# Side-chain replacements in a minibinder against a DUF433 protein

A lone tryptophan sits on a helix in the binding site of the target, a DUF433 domain-containing protein from a Poribacteria bacterium. The binder facing it has 65 residues, arranged as two helices and a tail. Every structure and binding outcome here comes from prediction, and none has been measured.

Target sequence: MELRDYFDFNSEIDIRIKGHRIAIQHVLNKYREGKGVEELHRRFPTLSMEKIYATILYYLTNKSEVEVYLERERLMDAEAGKLIEAYGRTPTLINWEERLEAARQKLIAEGKYPMMPQPVSEDPAV

Starting binder: SLSPKQIIRKFLMETFHTILGQIKDPEQRKEMKKVMRQIMKDVQPVFDKLDKERGATPDEEDNLD

This is the structural model for those sequences.
Amino acid sequence: MELRDYFDFNSEIDIRIKGHRIAIQHVLNKYREGKGVEELHRRFPTLSMEKIYATILYYLTNKSEVEVYLERERLMDAEAGKLIEAYGRTPTLINWEERLEAARQKLIAEGKYPMMPQPVSEDPAV
Amino acid sequence: SLSPKQIIRKFLMETFHTILGQIKDPEQRKEMKKVMRQIMKDVQPVFDKLDKERGATPDEEDNLD
């Protein structure tokens, strides 16, 4: 299996991990923030460790190309934010992010939502 | 290039799929999908307005599976 076989190259703004609807930027952005592979696996439990490592390796071996892709994605997300702000303040779109977060918090409170790895120490000041 | 509707749709669907990828339990995914489907229904008037302003492009199906 070649490294490129781990991905679906759908467009200049859409590279997904094969077998999943998770685009590579969602893994790579966390990796670039310094998250380790075990933390990434806990965040994305539907991805195998193999697929997480393949995503990181693809980035590291094609860094210039992937960084162009990641910037393109960042600009598209920023444009989406502007459009949602311009059109999403109607009563029909108000609070979509809050509605998703409320659903997530309900699942967390019920112990049903997968959590990030918990620190051994629960120091709220750190 | 993508139309404004396509940009919003792409962003929302990527957000939804990322969240769903973080949920392993099938019943929890089902509950989250219900919220996501309602959000897409509530967004439809914005999409209709954008179609009217920009000339319509055919809607893609919102696939959460």

The binder's first helix runs along target residues M76, A80, L83 and I84 and reaches target H26 and F44. Its second helix meets target Y87, L93 and R99, and both helices touch target L100 and the tryptophan, W96. Each trial modifies the best design so far, initially the starting binder, and is compared with it. Residues belong to the binder unless marked as the target's.

## Trial 1: E14->I/I39->L

Problem: How does E14->I/I39->L alter the way the binder recognises the target?

Solution: Predicted recognition worsens. E14 lies near the like charges of target D14, E73 and D77, but it also makes a hydrogen bond to target Q25 that isoleucine's side chain cannot. I39 rests against target W96 and L100. The variant cannot be placed reliably, and either replacement could be responsible.

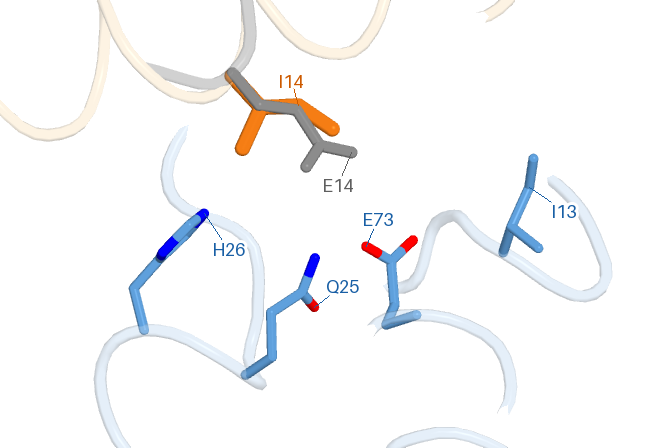
E14->I overlaid on the earlier pose near target Q25 and E73, with the old side chain gray, the new one orange and target residues blue. Dashes in these pictures mark polar contacts in a single prediction; the discussion ignores those that don't recur across predictions.

## Trial 2: I39->V/E53->N

Problem: What's the verdict on I39->V/E53->N?

Solution: Unfavourable, with far weaker predicted binding. Both side chains get shorter, which might loosen the fit of position 39 against target W96 and L100 and break the hydrogen bond from position 53 to target Y87. No dependable structure emerges to separate these possibilities.

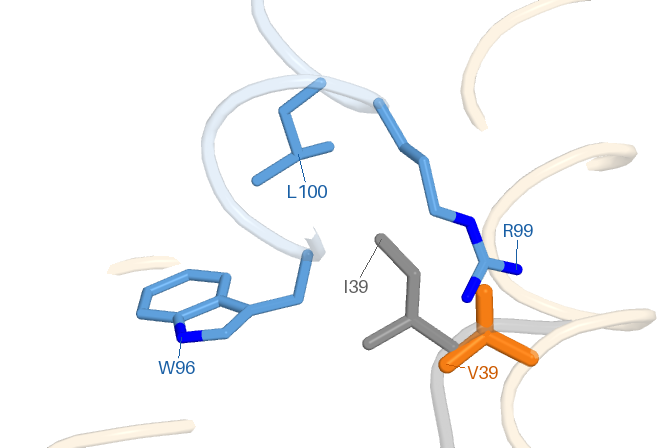
I39->V overlaid on the earlier pose, beside target W96, R99 and L100.

## Trial 3: D42->W

Problem: How does binding shift, if at all, with D42->W?

Solution: It shifts sharply downward in the prediction. D42, on the second helix, touches target T92 and forms a salt bridge with target R99. Tryptophan removes the charge and adds bulk. Either could hurt, though the variant's placement is too uncertain to tell.

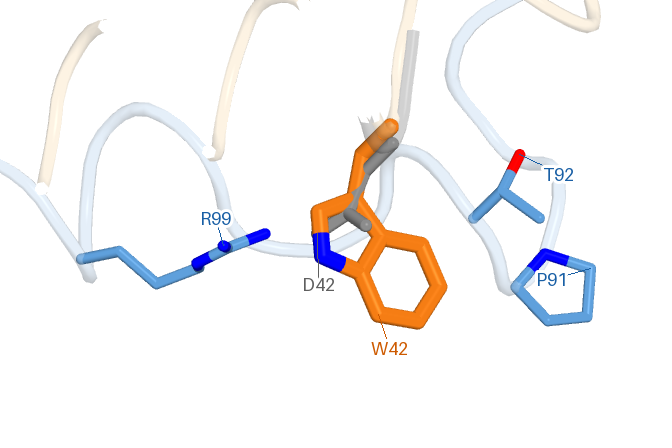
D42->W overlaid on the earlier pose, beside target T92 and R99.

## Trial 4: R54->F

Problem: How does R54->F alter recognition of the target?

Solution: Predicted recognition improves. R54, late in the second helix, has no consistent partner, whereas F54 lies against target Y87. An aromatic ring offers tyrosine a broad nonpolar surface, which plausibly explains the gain. Elsewhere, K24 comes into contact with target P45. F54 is carried forward.

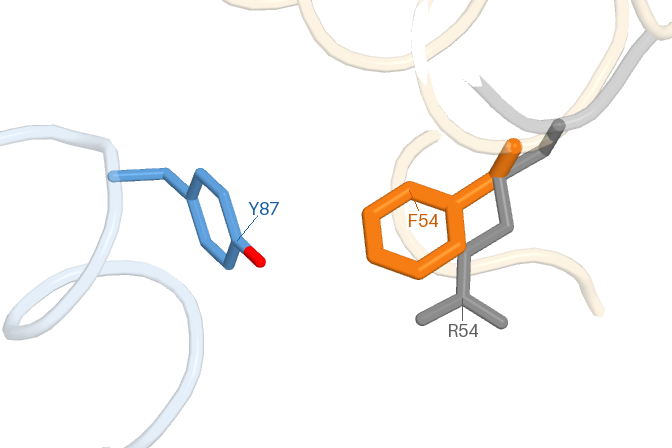
R54->F beside target Y87.

## Trial 5: E14->M/I39->L

Problem: What's the verdict on E14->M/I39->L?

Solution: Unfavourable, with weaker modelled binding. M14 touches target D14 but gives up the hydrogen bond to target Q25. K10 moves its salt bridge from target E73 to target D14, approaching the positive target R16. L39 keeps target W96 and L100 but loses target R99. Neither replacement is isolated, and I39->L is also part of trial 1, so blame remains open.

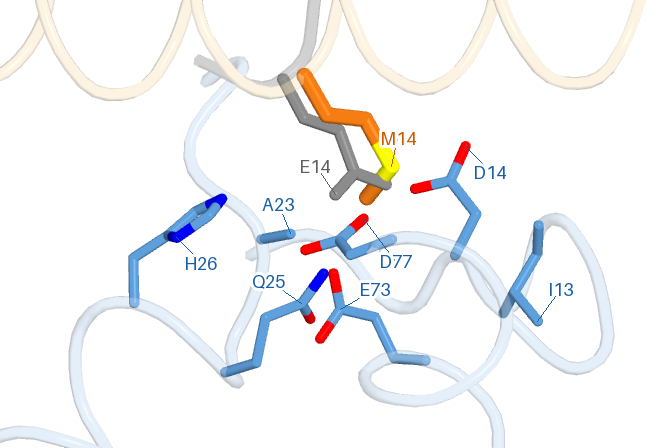
E14->M among target D14, Q25, E73 and D77.

## Trial 6: P4->A

Problem: Can you tell how binding shifts, if at all, with P4->A?

Solution: It is predicted to shift downward. Alanine touches target L83 as proline does, while distant E53 loses its hydrogen bond and contact with target Y87. Proline's rigid ring may help set the start of the first helix, but the local contacts do not explain the result.

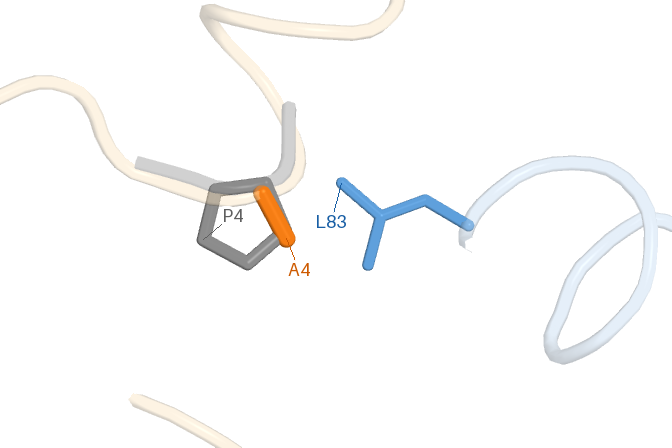
P4->A beside target L83.

## Trial 7: T18->H/D65->W

Problem: How does T18->H/D65->W change the way the binder recognises the target?

Solution: Predicted recognition worsens greatly. H18, on the first helix, retains threonine's hydrogen bond to target H26 and its contacts with target H26 and F44. At the tail's tip, a backbone hydrogen bond to target R21 gives way to a glancing contact. Crowding at position 18 or a loosened tail could be the cause.

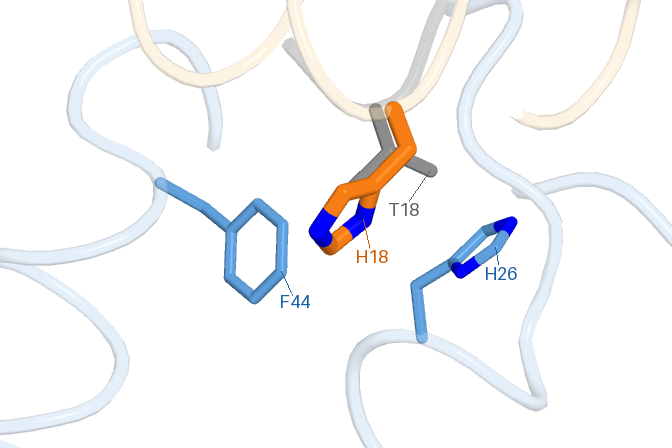
T18->H beside target H26 and F44.

## Trial 8: N63->E

Problem: What's the verdict on N63->E?

Solution: Neutral. Predicted binding is about the same. In the tail, E63 keeps asparagine's contact with target R21, adding a backbone hydrogen bond to it and a salt bridge with target R16. D65 loses its own backbone bond to target R21, so the changes may cancel. The replacement is not kept.

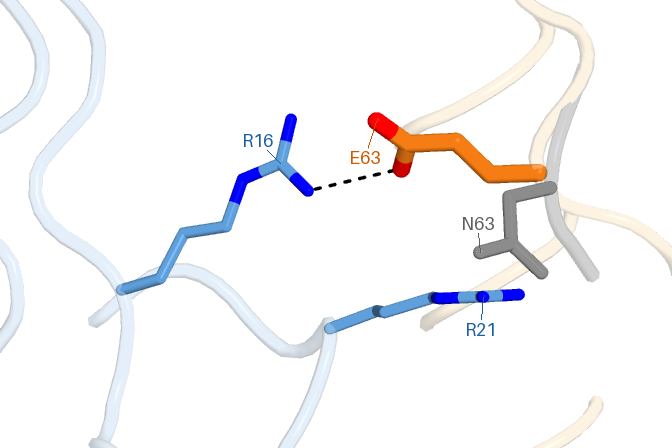
N63->E beside target R16 and R21.

## Trial 9: L2->S/I7->E

Problem: Which way does binding shift, if at all, with L2->S/I7->E?

Solution: Predicted binding falls steeply. L2, ahead of the first helix, covers target I13 and M76, while I7 sits against target M76, E79, A80 and L83. The variant has no trustworthy pose. Polar side chains probably suit this largely nonpolar patch poorly, and target E79 may repel E7, though the two replacements cannot be judged separately.

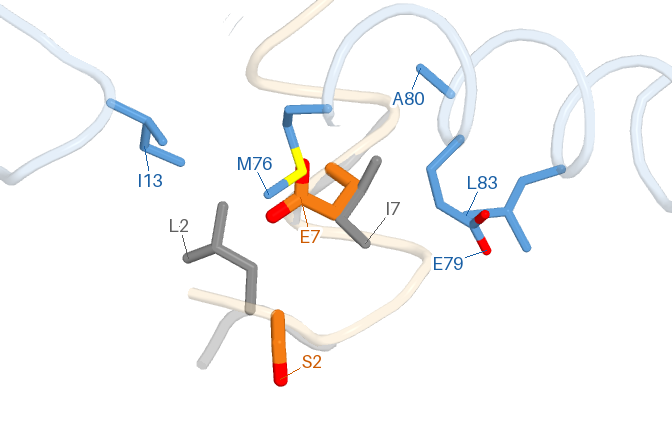
L2->S/I7->E overlaid on the earlier pose, near target I13, M76, E79 and L83.

## Trial 10: I7->W

Problem: What does I7->W do to recognition of the target?

Solution: Modelled recognition becomes far worse, and the new contacts are uncertain. Tryptophan is hydrophobic, but its broad rings may not fit where isoleucine nestles among target M76, A80 and L83. Size and shape appear to matter here.

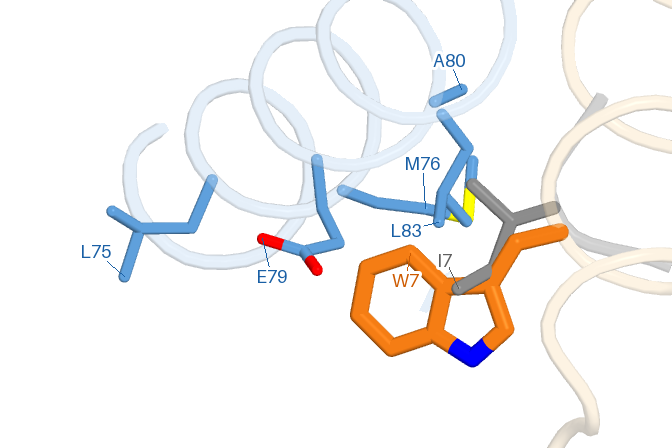
I7->W among target M76, E79, A80 and L83.

## Trial 11: K24->E

Problem: What's the verdict on K24->E?

Solution: Favourable: predicted binding improves. In the loop between the helices, lysine and glutamate both touch target P45, so the contacts do not explain the gain. Reversing the charge might affect the loop's shape or longer-range electrostatics. E24 joins F54 in the best design so far.

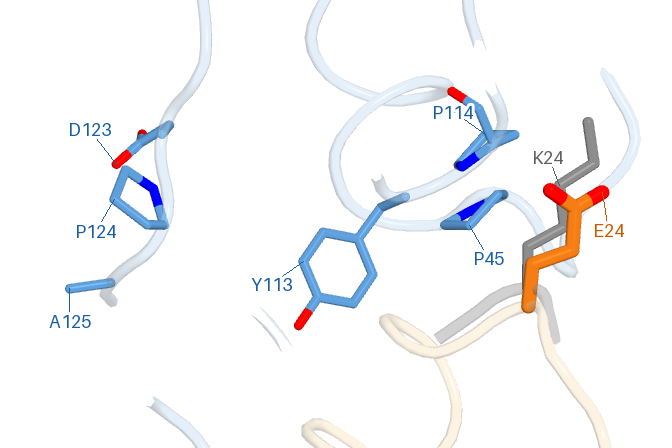
K24->E with target P45, Y113 and P114.

## Trial 12: D42->Y

Problem: How does binding shift, if at all, with D42->Y?

Solution: It is computed to shift far downward, with no reliable bound arrangement. Tyrosine can form hydrogen bonds but cannot reproduce aspartate's salt bridge with target R99. Together with D42->W, this suggests that the position needs a negative charge, a small side chain, or both.

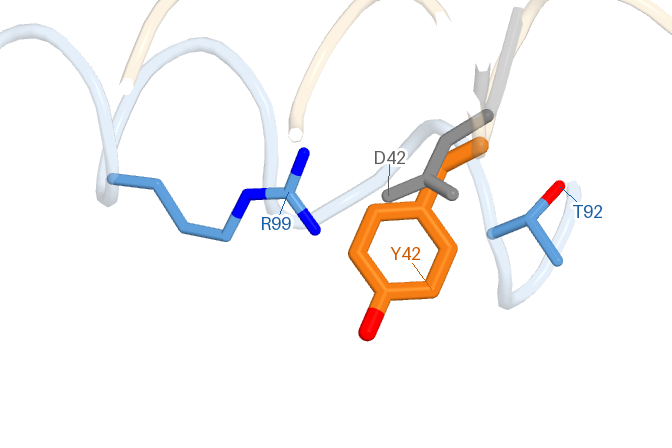
D42->Y overlaid on the earlier pose, beside target T92 and R99.

## Trial 13: M32->I

Problem: How does M32->I alter the way the binder recognises the target?

Solution: Predicted recognition worsens. I32 keeps methionine's contacts with target A103 and R104 and adds target L107, while V35 gains target L100. These additions do not account for a decline. Perhaps flexible methionine suits this part of the second helix better than isoleucine, which branches close to the backbone.

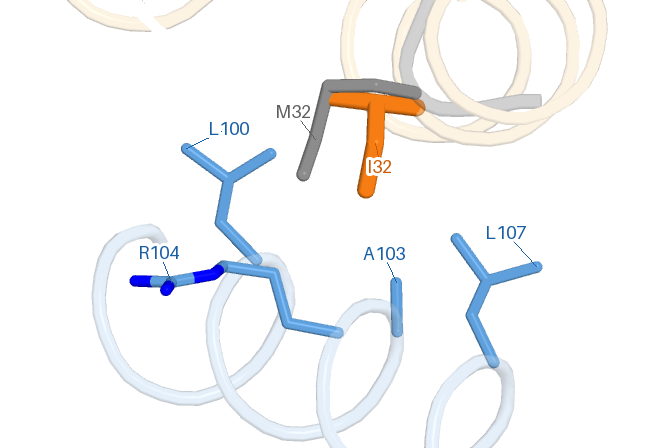
M32->I beside target L100, A103, R104 and L107.

## Trial 14: L12->H

Problem: What's the verdict on L12->H?

Solution: Unfavourable, with far weaker binding expected. L12 presses a nonpolar side chain from the first helix onto target W96. Histidine's polar ring would probably be costly to bury there without hydrogen-bond partners, although the variant's position on the target is unresolved.

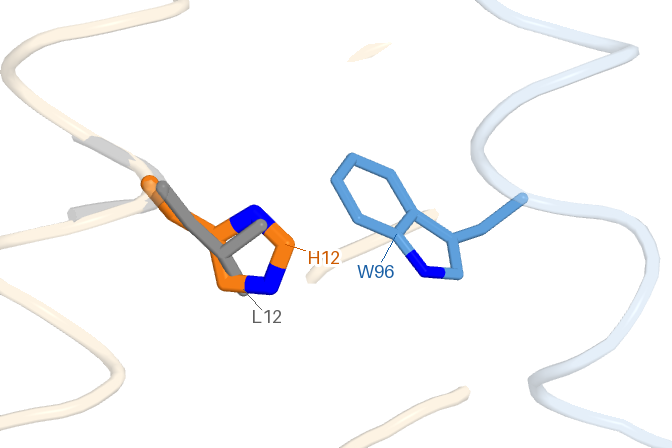
L12->H overlaid on the earlier pose, beside target W96.

## Trial 15: V43->F

Problem: Can you tell how binding shifts, if at all, with V43->F?

Solution: It shifts upward in the prediction. From the second helix, valine reaches only target L93, whereas phenylalanine spans target I84, L93 and W96, apparently filling spare hydrophobic space. Around it, D42 gains contact with target L93, V46 loses that contact, and F54 leaves target Y87. F43 is carried forward.

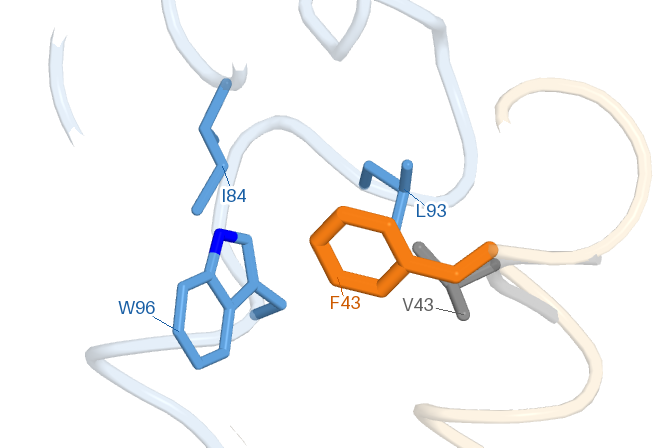
V43->F among target I84, L93 and W96.

## Trial 16: T18->A/N63->T

Problem: How does T18->A/N63->T alter recognition of the target?

Solution: Predicted recognition improves. A18 still touches target H26 but loses the hydrogen bond to it and the contact with target F44. T63 trades packing against target R21 for a backbone hydrogen bond. E14 gains a backbone bond to target H26, and D62 a salt bridge with target R16. Alanine's preference for helices or a better-seated tail could contribute, and both replacements are kept.

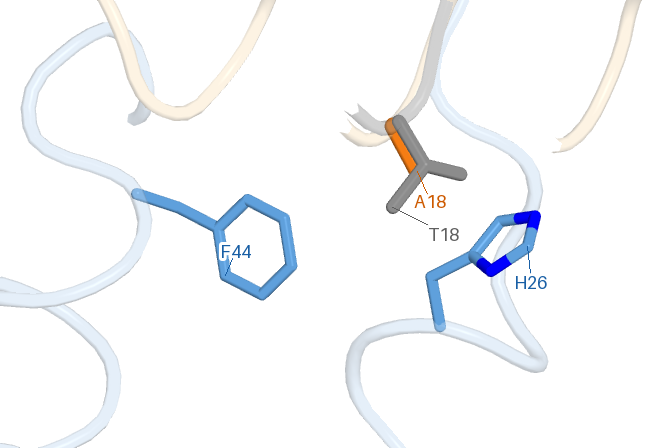
T18->A beside target H26 and F44.

## Trial 17: Q28->G

Problem: What's the verdict on Q28->G?

Solution: Neutral. Modelled binding is essentially unchanged. Q28, early in the second helix, touches target L107 and hydrogen-bonds to its backbone. Glycine only grazes target L107 and K112, while D25 picks up target K112. That contact may compensate, or glutamine may contribute little. Q28 stays.

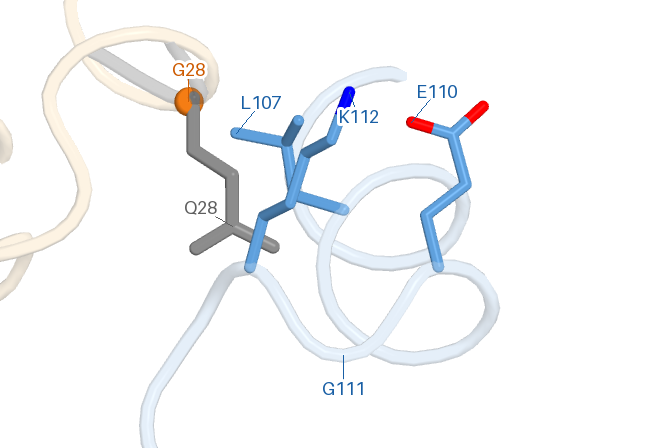
Q28->G near target L107 and K112.

## Trial 18: I8->Y/T63->G

Problem: Which way does binding shift, if at all, with I8->Y/T63->G?

Solution: Predicted binding drops greatly. I8, on the first helix, fits against target L83 and I84, and the backbone of T63 bonds to target R21. Tyrosine might crowd the first site and glycine might slacken the tail, but no credible pose is available to distinguish these effects.

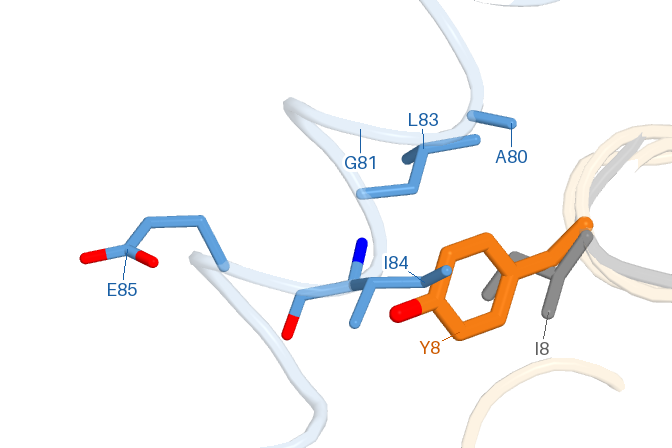
I8->Y overlaid on the earlier pose, near target A80, L83 and I84.

## Trial 19: F43->V

Problem: How does F43->V change the way the binder recognises the target?

Solution: Predicted recognition worsens. Valine keeps target L93 but loses target I84 and W96. Other contacts rearrange, with T15 and F16 now touching target W96, apparently without making up the loss. This agrees with trial 15 and supports a space-filling role for F43, which stays.

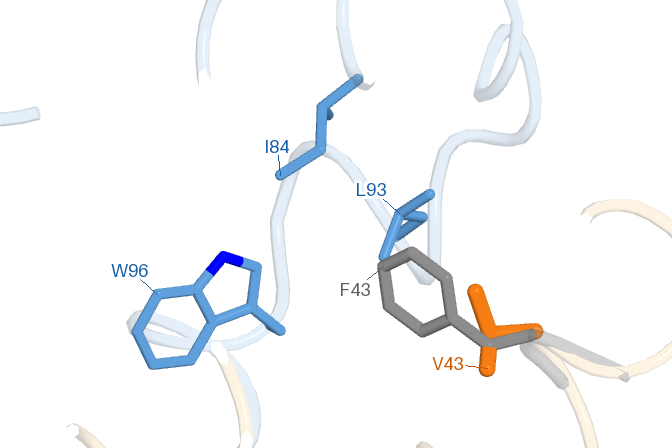
F43->V among target I84, L93 and W96.

## The design with T18->A/K24->E/V43->F/R54->F/N63->T

The best design overall is the one from trial 16. It is predicted to bind far better than the starting binder, and its interface is modelled with confidence.

Final binder: SLSPKQIIRKFLMETFHAILGQIEDPEQRKEMKKVMRQIMKDFQPVFDKLDKEFGATPDEEDTLD

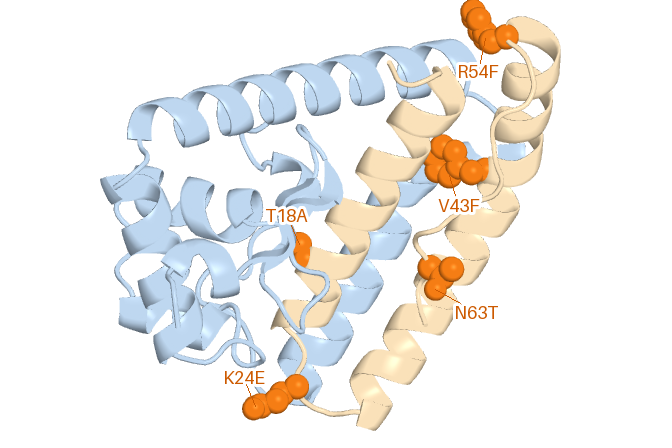
The whole final complex, with the target pale blue, the binder pale orange and side chains that differ from the start as orange spheres.

## What this target wants from a binder

The predictions favour a closely fitted hydrophobic face. Phenylalanine at binder position 43 bridges target I84, L93 and W96, while L12 and I39 also cover the tryptophan. L2, I7 and I8 supply aliphatic side chains along the target helix bearing M76 and L83, although positions 2, 8 and 39 are tested only in pairs. Proline is preferred to alanine at 4, and methionine to isoleucine at 32.

Around that face, the predictions favour aspartate at 42, opposite target R99, and glutamate over lysine at 24. Phenylalanine beats arginine at 54, though its contact with target Y87 does not persist. A18 and T63 are favoured as a pair, with the tail engaging target R16 and R21.

The choices to avoid, by these predictions, are large aromatics at 7 and 42, histidine at 12, and polar residues at 2 and 7 together. Making E14 nonpolar also fares poorly alongside I39->L, despite the acidic target residues nearby. Extra bulk seems to help where the target leaves nonpolar room for it, most clearly at position 43.